A site built from loops poses a double chemical problem: a binder must cover scattered nonpolar side chains while supplying partners for the backbone groups it shields from water. Here the loops belong to a bacterial Nudix hydrolase domain-containing protein, and the binder is a nanobody. All structures and binding effects described are computed, not measured.

Target sequence: MSRENWRNLIHKNKTYLPAFRYCPLCGTQLTYTKTFPPRPKCENCGFIQYVNPTVGVAVIILQNNKILLGKRCKEPFKDHWCIPCGHVEWGEDVREAAKREFKEETGLEVEIEKVFDVHSNFHHPLKLTVGIWFWGRIVGGKLQAGDDLSEVDFFDIYNLPQPMAFPTDIIVIENIKNRRGEGCHEDAFSRRVGG

Starting nanobody: QVQLVESGGGLVQAGGSLRLSCAASGSISRISVMGWYRQAPGKQRELVATISSRGKTIYADSVKGRFTISRDNAKNTVYLQMNSLKPEDTAVYYCRHAQQVGSLILTYWGQGTQVTVSS

The two are predicted to dock like this:
């Protein structure tokens, strides 16, 4: 990657590298590699800092054109609505992470089905993530906000609550609406009677 | 996993010498720093000396000119030659191994070896 291309990418996405100043192995002040992206490098011991996005997982529950959303109780985006989501932990399978996070946040037990969408999240300049949005199916539990959410409820995908926290959730919901408008190829979740 | 085996401590008269060794075994990374920290009774653990896998060294000011750290990369062993020992050098000396594996930073500590310098 060229320096000019990398600078254009960083400017477009309004982010920057959250770099260490000092080597975590030996304490020497870090320099940078001459490659792009530039990486913090220790000239004393050879340490190189790799900064990669984390992985987030979200579960779409869609019933009668209503999507399950949660209201955030913490910054960033406190009091904004989102598709319930969380991070994959080290050593954790992505579908197990999705079940765990969804139960913690909504009280619901879900089966994780196919991947609906994958997006890069650039809404926080220091916390880049790759998000995976799964279709989900409720199999148990009781709807109750928990963990980082203060409220959970179903909302019409054609009349979303305001404000919404994440641009990528809006894109995902638009993609749901567009596929229904394109002749309504399989929407497995519209056939579920639950409840 | 990395295991550390320390040796070489003991009792010595002021002005004497001791040599500590620390052998690392297991999954050793190319990017590593090994060294010695010490803790006297009632005090915080402090740096003594470190050496990187590239042979570069760092010493605490209190030991410069008296202590020499060296490394045998083939044996993954570090040595601390302690000369002109003073009663103030009395402490438990802990071997530390820190390494980078991919994006992970892993740190291991030895069990400690007592060095006692009598006046």
């Amino acid at each position: 990657m060229s320096r000019e291309n990398w600078r254009n990418l960083i400017h477009k996405n309004k982010t920057y590298l959250p770099a260490f100043r000092y080597c975590p192995l030996c304490g020497t002040q870090l320099t940078y590699t001459k490659t792009f992206p530039p990486r913090p490098k220790c000239e004393n011991c050879g340490f190189i800092q790799y900064v990669n996005p984390t992985v987030g997982v979200a579960v779409i529950i869609l019933q009668n054109n209503k999507i399950l959303l949660g209201k955030r109780c913490k910054e960033p985006f406190k009091d904004h609505w989102c598709i319930p989501c969380g991070h994959v932990e080290w050593g954790e399978d992505v579908r197990e992470a999705a079940k765990r996070e969804f139960k913690e946040e909504t009280g619901l037990e879900v089966e994780i089905e196919k991947v609906f969408d994958v997006h890069s999240n650039f809404h926080h300049p220091l916390k880049l993530t790759v998000g995976i949005w799964f279709w989900g199916r409720i199999v148990g539990g009781k709807l109750q906000a928990g963990d980082d959410l203060s409220e959970v409820d179903f909302f019409d995908i054609y009349n979303l609550p305001q404000p919404m926290a994440f641009p990528t959730d809006i894109i995902v919901i638009e993609n749901i609406k567009n596929r229904r408008g394109e002749g309504c190829h399989e929407d497995a979740f519209s056939r579920r009677v639950g409840g | 996993q990395v295991q550390l085996v320390e040796s070489g401590g003991g009792l010595v008269q002021a002005g004497g010498s001791l040599r500590l060794s620390c052998a690392a075994s297991g999954s050793i990374s190319r990017i590593s720093v090994m060294g010695w920290y010490r803790q006297a009774p009632g005090k915080q653990r402090e740096l003594v000396a470190t050496i990187s896998s590239r042979g570069k060294t760092i010493y605490a000011d209190s030991v410069k000119g008296r202590f020499t750290i060296s490394r045998d990369n083939a044996k993954n062993t570090v040595y601390l030659q302690m000369n002109s020992l003073k009663p103030e050098d009395t402490a438990v000396y802990y071997c530390r191994h820190a390494q980078q594996v991919g994006s992970l930073i892993l740190t291991y500590w030895g069990q400690g070896t007592q060095v006692t310098v009598s006046s």

Numbering runs sequentially along each chain, not by an antibody scheme. In the starting model, the nanobody's three binding loops, CDR1 to CDR3, meet target Pro24 to Cys26, Glu43 to Ile48, and Trp90. Each mutant is made from, and compared with, the best design so far, called the incumbent.

## Mutant 1

Swapping isoleucine 58 to threonine in CDR2 and arginine 96 to phenylalanine in CDR3 gives a mutant that greatly underperforms in silico. Ile58 only grazes the target, whereas Arg96 hydrogen-bonds to the backbone of target Leu25. Phenylalanine cannot make that bond, but without a reliable model of the complex the cause stays open.

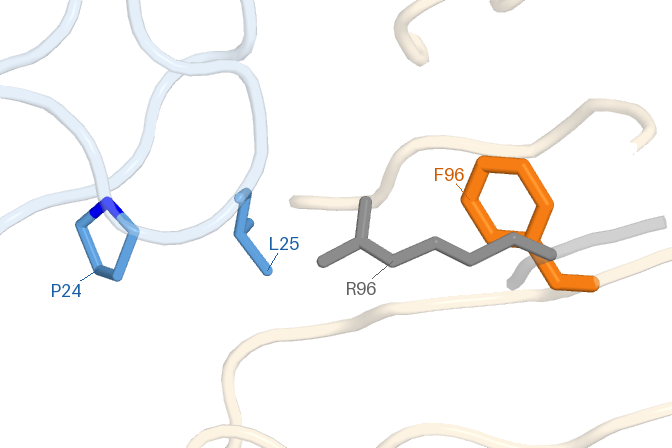
Arginine 96 (gray) to phenylalanine (orange), with target Pro24 and Leu25 (blue). Throughout, dashed lines are the polar contacts of just the one model drawn; the text counts only contacts that most of the models share.

## Mutant 2

Valine 33 to methionine, serine 52 to threonine and glutamine 100 to valine, one swap in each loop, together underperform by a wide margin. In the incumbent, Val33 rests against target Leu25, Cys26 and Cys45, while Ser52 and Gln100 hydrogen-bond to the backbones of target Asn44 and Ile48, respectively. The mutant's placement is uncertain, though valine cannot reproduce the glutamine's bond.

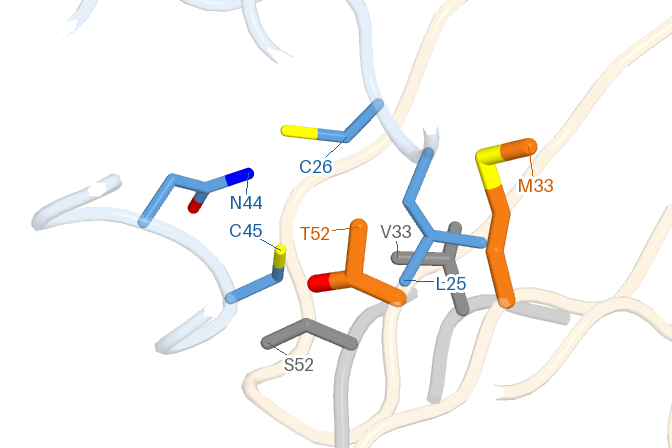
Valine 33 to methionine and serine 52 to threonine, with target Leu25, Cys26, Asn44 and Cys45.

## Mutant 3

With valine 33 to isoleucine and arginine 96 to tyrosine, the design underperforms in silico. Both original residues contact target Leu25. An extra carbon and a rigid ring could crowd that leucine, but no dependable structure emerges to test the idea.

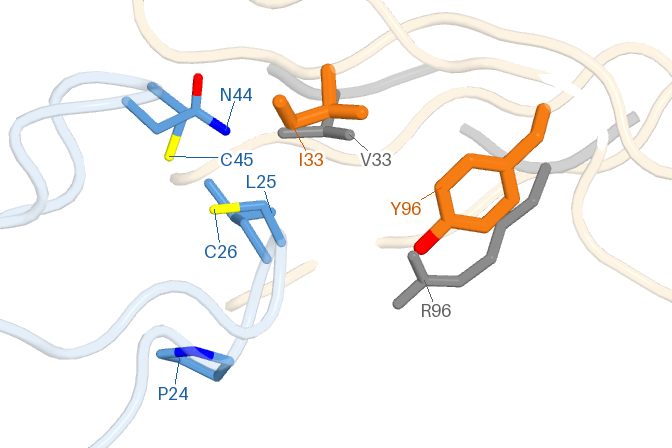
Valine 33 to isoleucine and arginine 96 to tyrosine, near target Leu25, Cys26 and Cys45.

## Mutant 4

Isoleucine 31 to methionine in CDR1, with leucine 104 to tyrosine and isoleucine 105 to leucine in CDR3, underperforms the incumbent. Ile31 lies on target Gly46, Leu104 on target Trp90, and Ile105 on target Pro24 and Phe47. The replacements remain largely hydrophobic, suggesting that shape matters, although their contacts are unresolved.

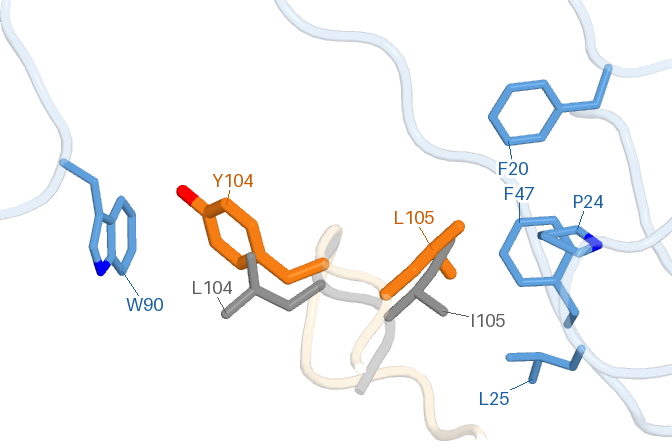
Isoleucine 105 to leucine and leucine 104 to tyrosine, with target Pro24, Phe47 and Trp90.

## Mutant 5

Combining isoleucine 31 to methionine, serine 52 to leucine and lysine 56 to leucine makes the design underperform severely. Ser52 and Lys56 both meet target Asn44. No trustworthy pose results, but leucine could leave that residue's backbone without a polar partner.

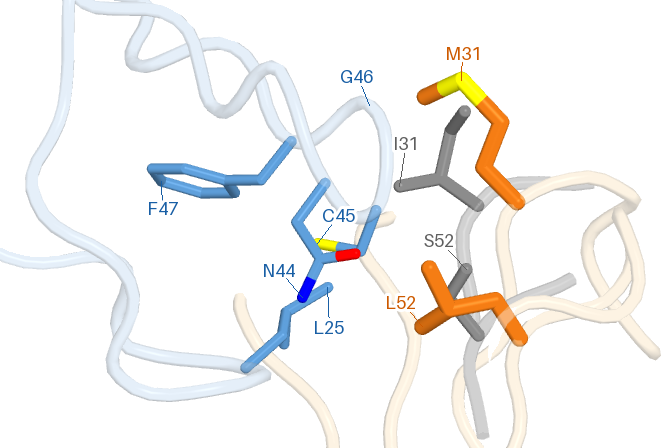
Isoleucine 31 to methionine and serine 52 to leucine, beside target Asn44, Cys45 and Gly46.

## Mutant 6

A mutant carrying valine 33 to isoleucine, arginine 54 to serine and lysine 56 to histidine underperforms in silico. Arg54, in CDR2, hydrogen-bonds to the backbone of target Glu43 and leans on target Cys45. Serine may be too short to cover the cysteine, though the new arrangement is undetermined.

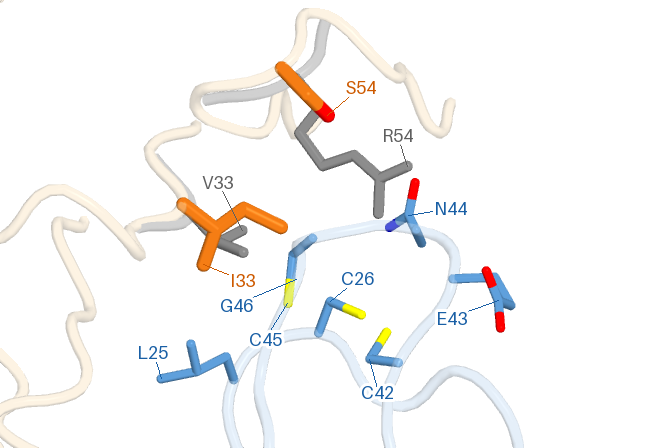
Valine 33 to isoleucine and arginine 54 to serine, with target Leu25, Glu43 and Cys45.

## Mutant 7

Arginine 96 to glutamine, alanine 98 to leucine and leucine 104 to glycine, all in CDR3, leave computed performance about level, and the starting design remains the incumbent. Arg96's bond to target Leu25 and Leu104's contact with target Trp90 disappear. Leu98 touches target Leu25 as alanine did, Ile105 joins it there, and Ser52 adds a hydrogen bond to target Asn44. Either the lost contacts matter little or the gains offset them.

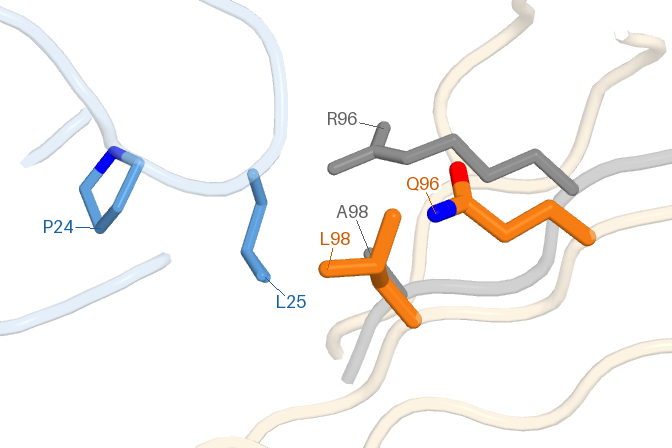
Alanine 98 to leucine and arginine 96 to glutamine, with target Pro24 and Leu25.

## Mutant 8

Two CDR1 swaps, isoleucine 31 to glutamine and valine 33 to methionine, underperform heavily. The first puts a polar amide where hydrocarbon covered target Gly46, and the second lengthens the side chain facing target Cys26 and Cys45. Either might spoil the fit, which cannot be modelled with confidence.

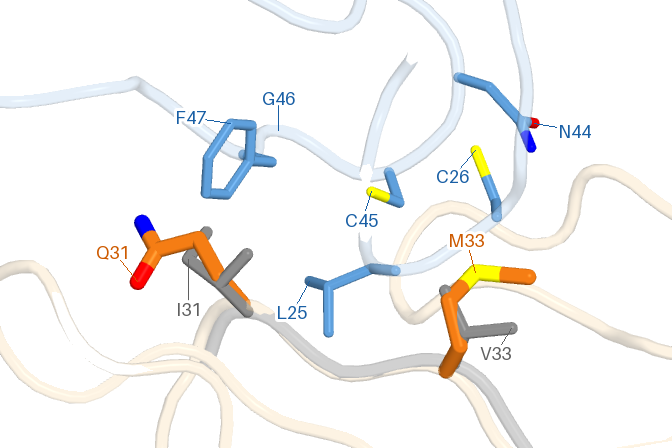
Isoleucine 31 to glutamine and valine 33 to methionine, near target Cys26, Cys45 and Gly46.

## Mutant 9

Changing lysine 56 to arginine, glutamine 100 to arginine and isoleucine 105 to threonine yields a design that strongly underperforms in silico. Its binding geometry is unclear. Threonine offers less nonpolar surface to target Pro24 and Phe47, and Arg100 may overshoot the backbone of target Ile48.

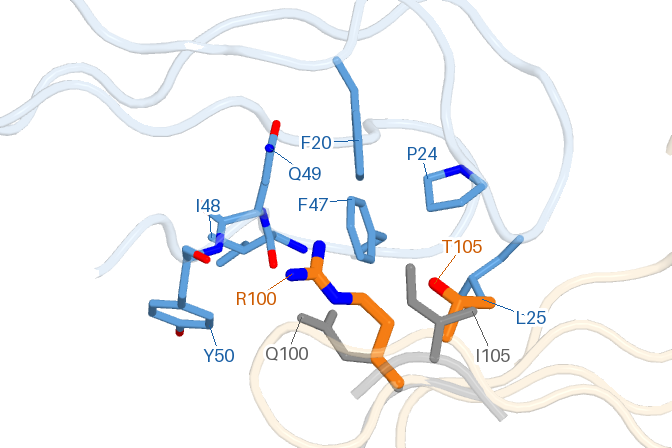
Isoleucine 105 to threonine and glutamine 100 to arginine, overlaid on the earlier design's pose, with target Pro24, Phe47 and Ile48.

## Mutant 10

The pairing of arginine 54 to asparagine with glutamine 100 to valine underperforms the incumbent. Arg54 reaches the backbone of target Glu43, and Gln100 lies along target Phe47 while bonding to target Ile48. The shorter replacements may lack that reach, but the prediction settles on no clear complex.

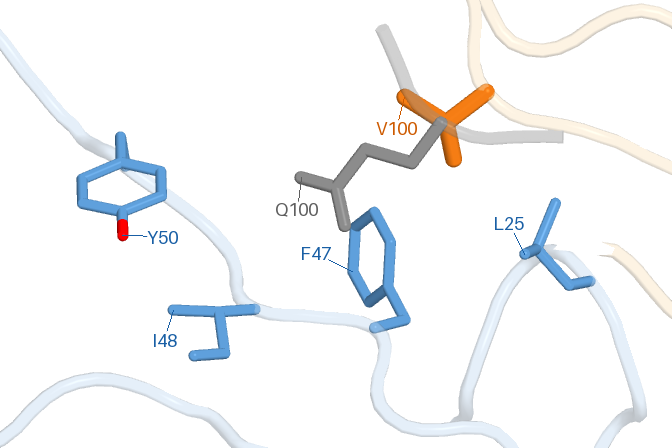
Glutamine 100 to valine, with target Phe47, Ile48 and Tyr50.

## Mutant 11

Valine 33 to tryptophan, isoleucine 58 to leucine and arginine 96 to alanine jointly underperform by a long way, with no credible pose. Mutant 7 tolerates losing Arg96's bond, so suspicion falls more on fitting a bulky indole where valine meets target Leu25, Cys26 and Cys45.

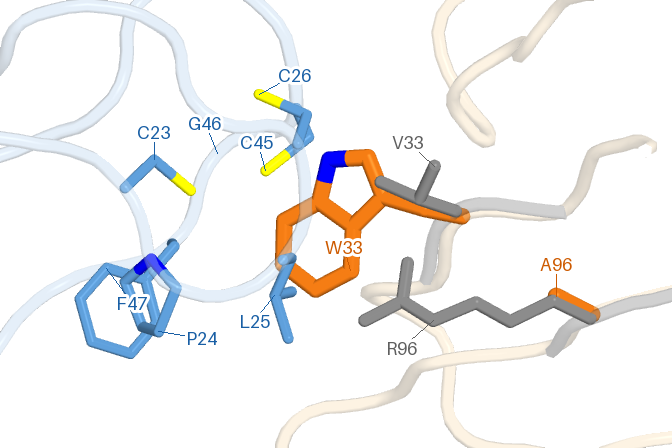
Valine 33 to tryptophan and arginine 96 to alanine, superposed on the earlier design's pose, with target Leu25, Cys26 and Cys45.

## Mutant 12

With arginine 54 to methionine and lysine 56 to asparagine, the design outperforms the incumbent in silico and replaces it. Met54 gives up the bond to target Glu43 but still covers target Cys45. Asn56 keeps lysine's contact with target Asn44 and adds a hydrogen bond to its backbone, while Ile58 settles against target Cys26. A short amide and a flexible thioether plausibly suit this loop better than two long cations, though neither swap is tested alone.

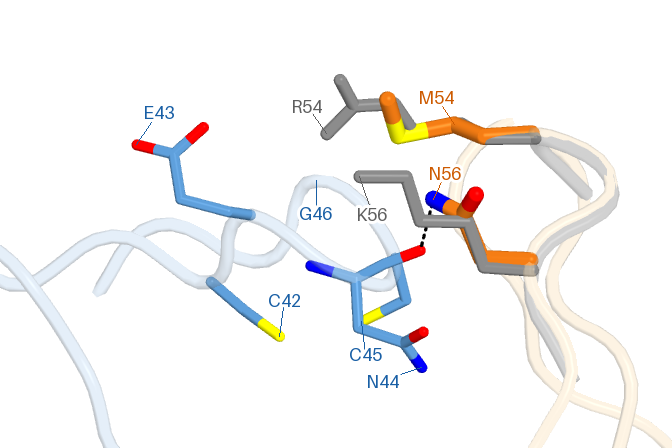
Arginine 54 to methionine and lysine 56 to asparagine, with target Glu43, Asn44 and Cys45.

## Mutant 13

Adding isoleucine 58 to lysine, leucine 104 to serine and leucine 106 to phenylalanine outperforms the new incumbent, and all three swaps carry forward. Where Ile58 only rested on target Cys26 and Asn44, Lys58 hydrogen-bonds to the target's Cys26 backbone and Thr28. In CDR3, Ser104 and Phe106 brush target Trp90, replacing leucines with no lasting contact, while Ser103 gains target Tyr50 and Ile105 gains target Leu25. The lysine's bonds are a likely contributor, but the CDR3 changes may share the credit.

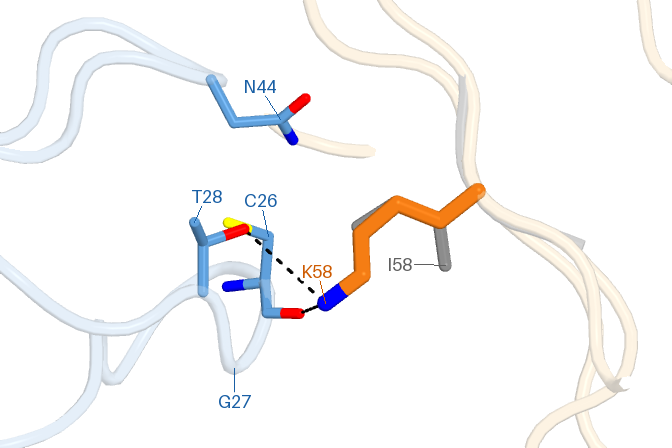
Isoleucine 58 to lysine, with target Cys26, Gly27, Thr28 and Asn44.

## Mutant 14

Alanine 98 to isoleucine, glycine 102 to tryptophan and isoleucine 105 to valine outperform mutant 13 in silico, making this the incumbent. Ile98 presents a larger hydrophobic group to target Leu25. Val105 keeps target Pro24 and Leu25 but releases Phe47, and Trp102, like the glycine, only skims target Tyr50. A snugger fit around target Leu25 is possible, but the contacts alone do not explain the gain.

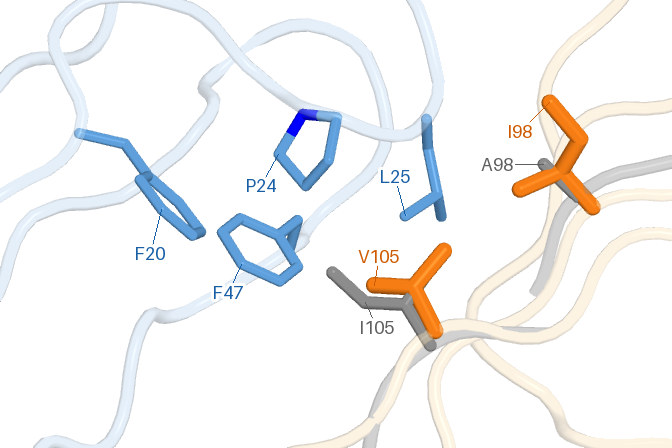
Isoleucine 105 to valine and alanine 98 to isoleucine, beside target Pro24, Leu25 and Phe47.

## Mutant 15

In CDR2, serine 52 to lysine, serine 53 to alanine and asparagine 56 to serine greatly underperform the incumbent. Lys52 lies against target Asn44 and Ser56 scarcely reaches it, so both bonds to its backbone vanish. Ala53 and Met54 lose touch with target Cys45, and Lys58 loses its bond to target Thr28. Even Val105 trades target Pro24 for Phe47, suggesting that the whole nanobody shifts.

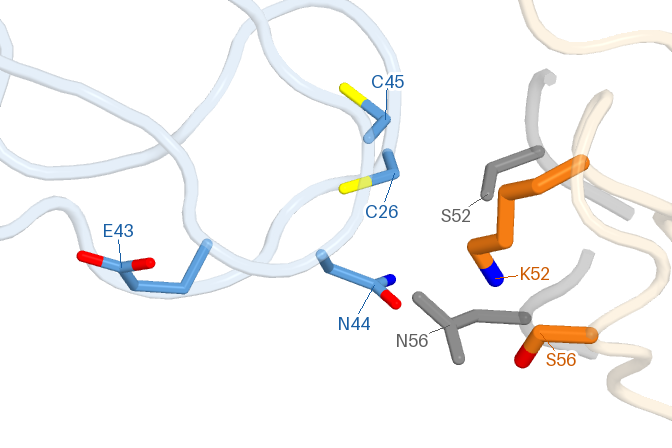
Serine 52 to lysine and asparagine 56 to serine, with target Asn44 and Cys45.

## Mutant 16

After valine 33 to tyrosine, glutamine 100 to methionine and valine 105 to methionine, the design underperforms severely in silico. Both valines abut target Leu25, where larger groups may clash, and methionine lacks the amide that bonds to target Ile48. The predicted complex is too uncertain to separate these effects.

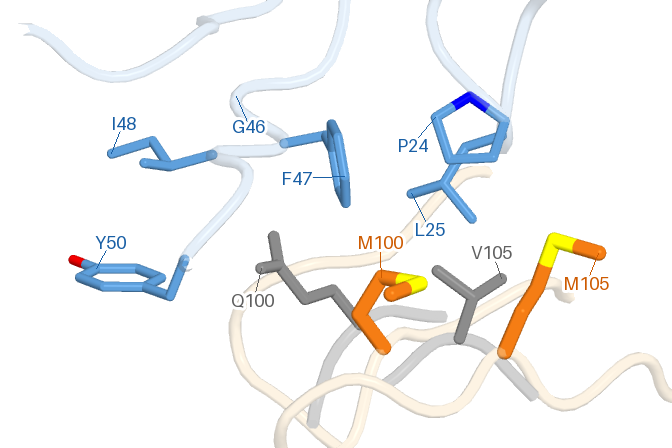
Glutamine 100 to methionine and valine 105 to methionine, near target Pro24, Leu25, Phe47 and Ile48.

## Mutant 17

The set of valine 33 to methionine, serine 52 to leucine and methionine 54 to histidine underperforms by a large margin. Met33 keeps target Leu25 but loses Cys45. His54 gains a hydrogen bond to the backbone of target Asn44, yet positions 52 and 56 lose theirs, and Lys58 no longer bonds to target Thr28. Added bulk at 33 and 52 probably pushes CDR2 out of register.

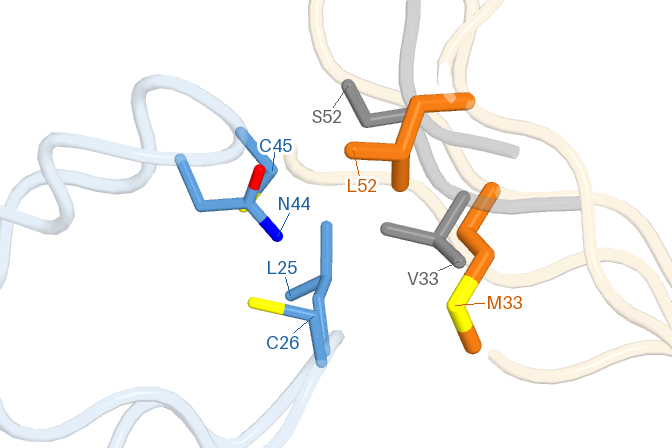
Valine 33 to methionine and serine 52 to leucine, with target Leu25, Asn44 and Cys45.

## Mutant 18

Serine 52 to alanine with valine 105 to arginine strongly underperforms in silico. Arg105 retains valine's contacts with target Pro24 and Leu25, but brings a charge to a nonpolar patch. Ala52 still touches target Cys45 but cannot bond to the backbone of target Asn44, and Asn56 loses its bond there too. The serine hydroxyl may thus help position its neighbor, although the arginine could also be responsible.

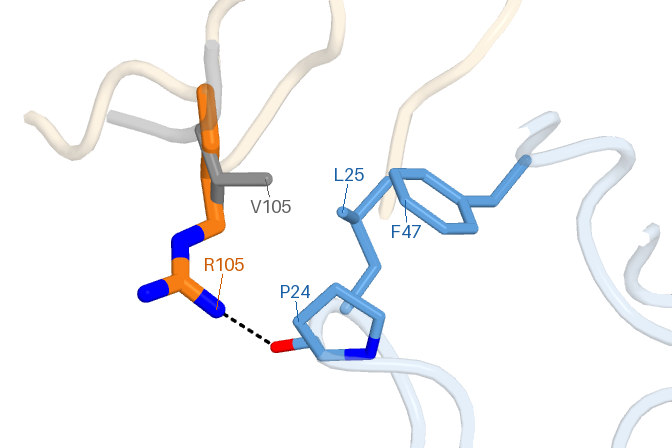
Valine 105 to arginine, with target Pro24, Leu25 and Phe47.

## What the target asks of a binder

The best design overall is mutant 14, which accumulates the swaps of mutants 12, 13 and 14. It far outperforms the starting nanobody in silico, and its interface is predicted with confidence.

Final nanobody: QVQLVESGGGLVQAGGSLRLSCAASGSISRISVMGWYRQAPGKQRELVATISSMGNTKYADSVKGRFTISRDNAKNTVYLQMNSLKPEDTAVYYCRHIQQVWSSVFTYWGQGTQVTVSS

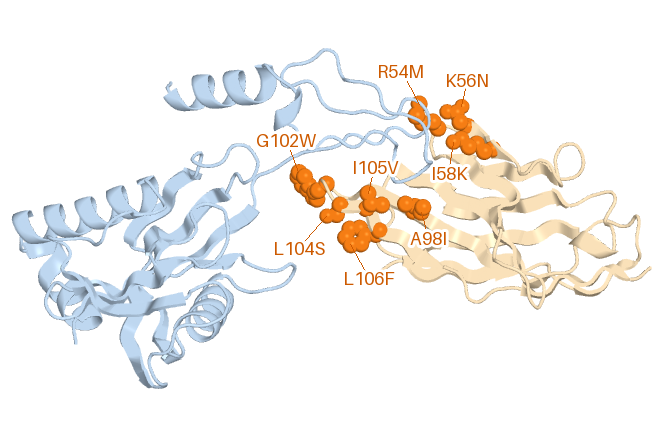
The final complex, with the target pale blue, the nanobody pale orange and side chains that differ from the start as orange spheres.

The predictions favor polar side chains that reach the target's backbone: compact Ser52 and Asn56 at target Asn44, a long Lys58 at target Cys26 with a further bond to Thr28, and the amide of Gln100 at target Ile48. Alongside these they favor moderately sized nonpolar groups, with Ile31 on target Gly46, Met54 on target Cys45, and Val33, Ile98 and Val105 around target Leu25. Contact with target Glu43 or Trp90 appears dispensable.

The predictions disfavor enlarging Val33 or replacing Ser52 or Gln100, since every mutant that does so underperforms, as do those with a polar or charged residue at binder position 105. Because the swaps always come in groups, these preferences remain inferences. Together they point to a binder that stays small at 33 and 52, covers target Leu25 with hydrocarbon, and preserves its hydrogen bonds to the target's loop backbone.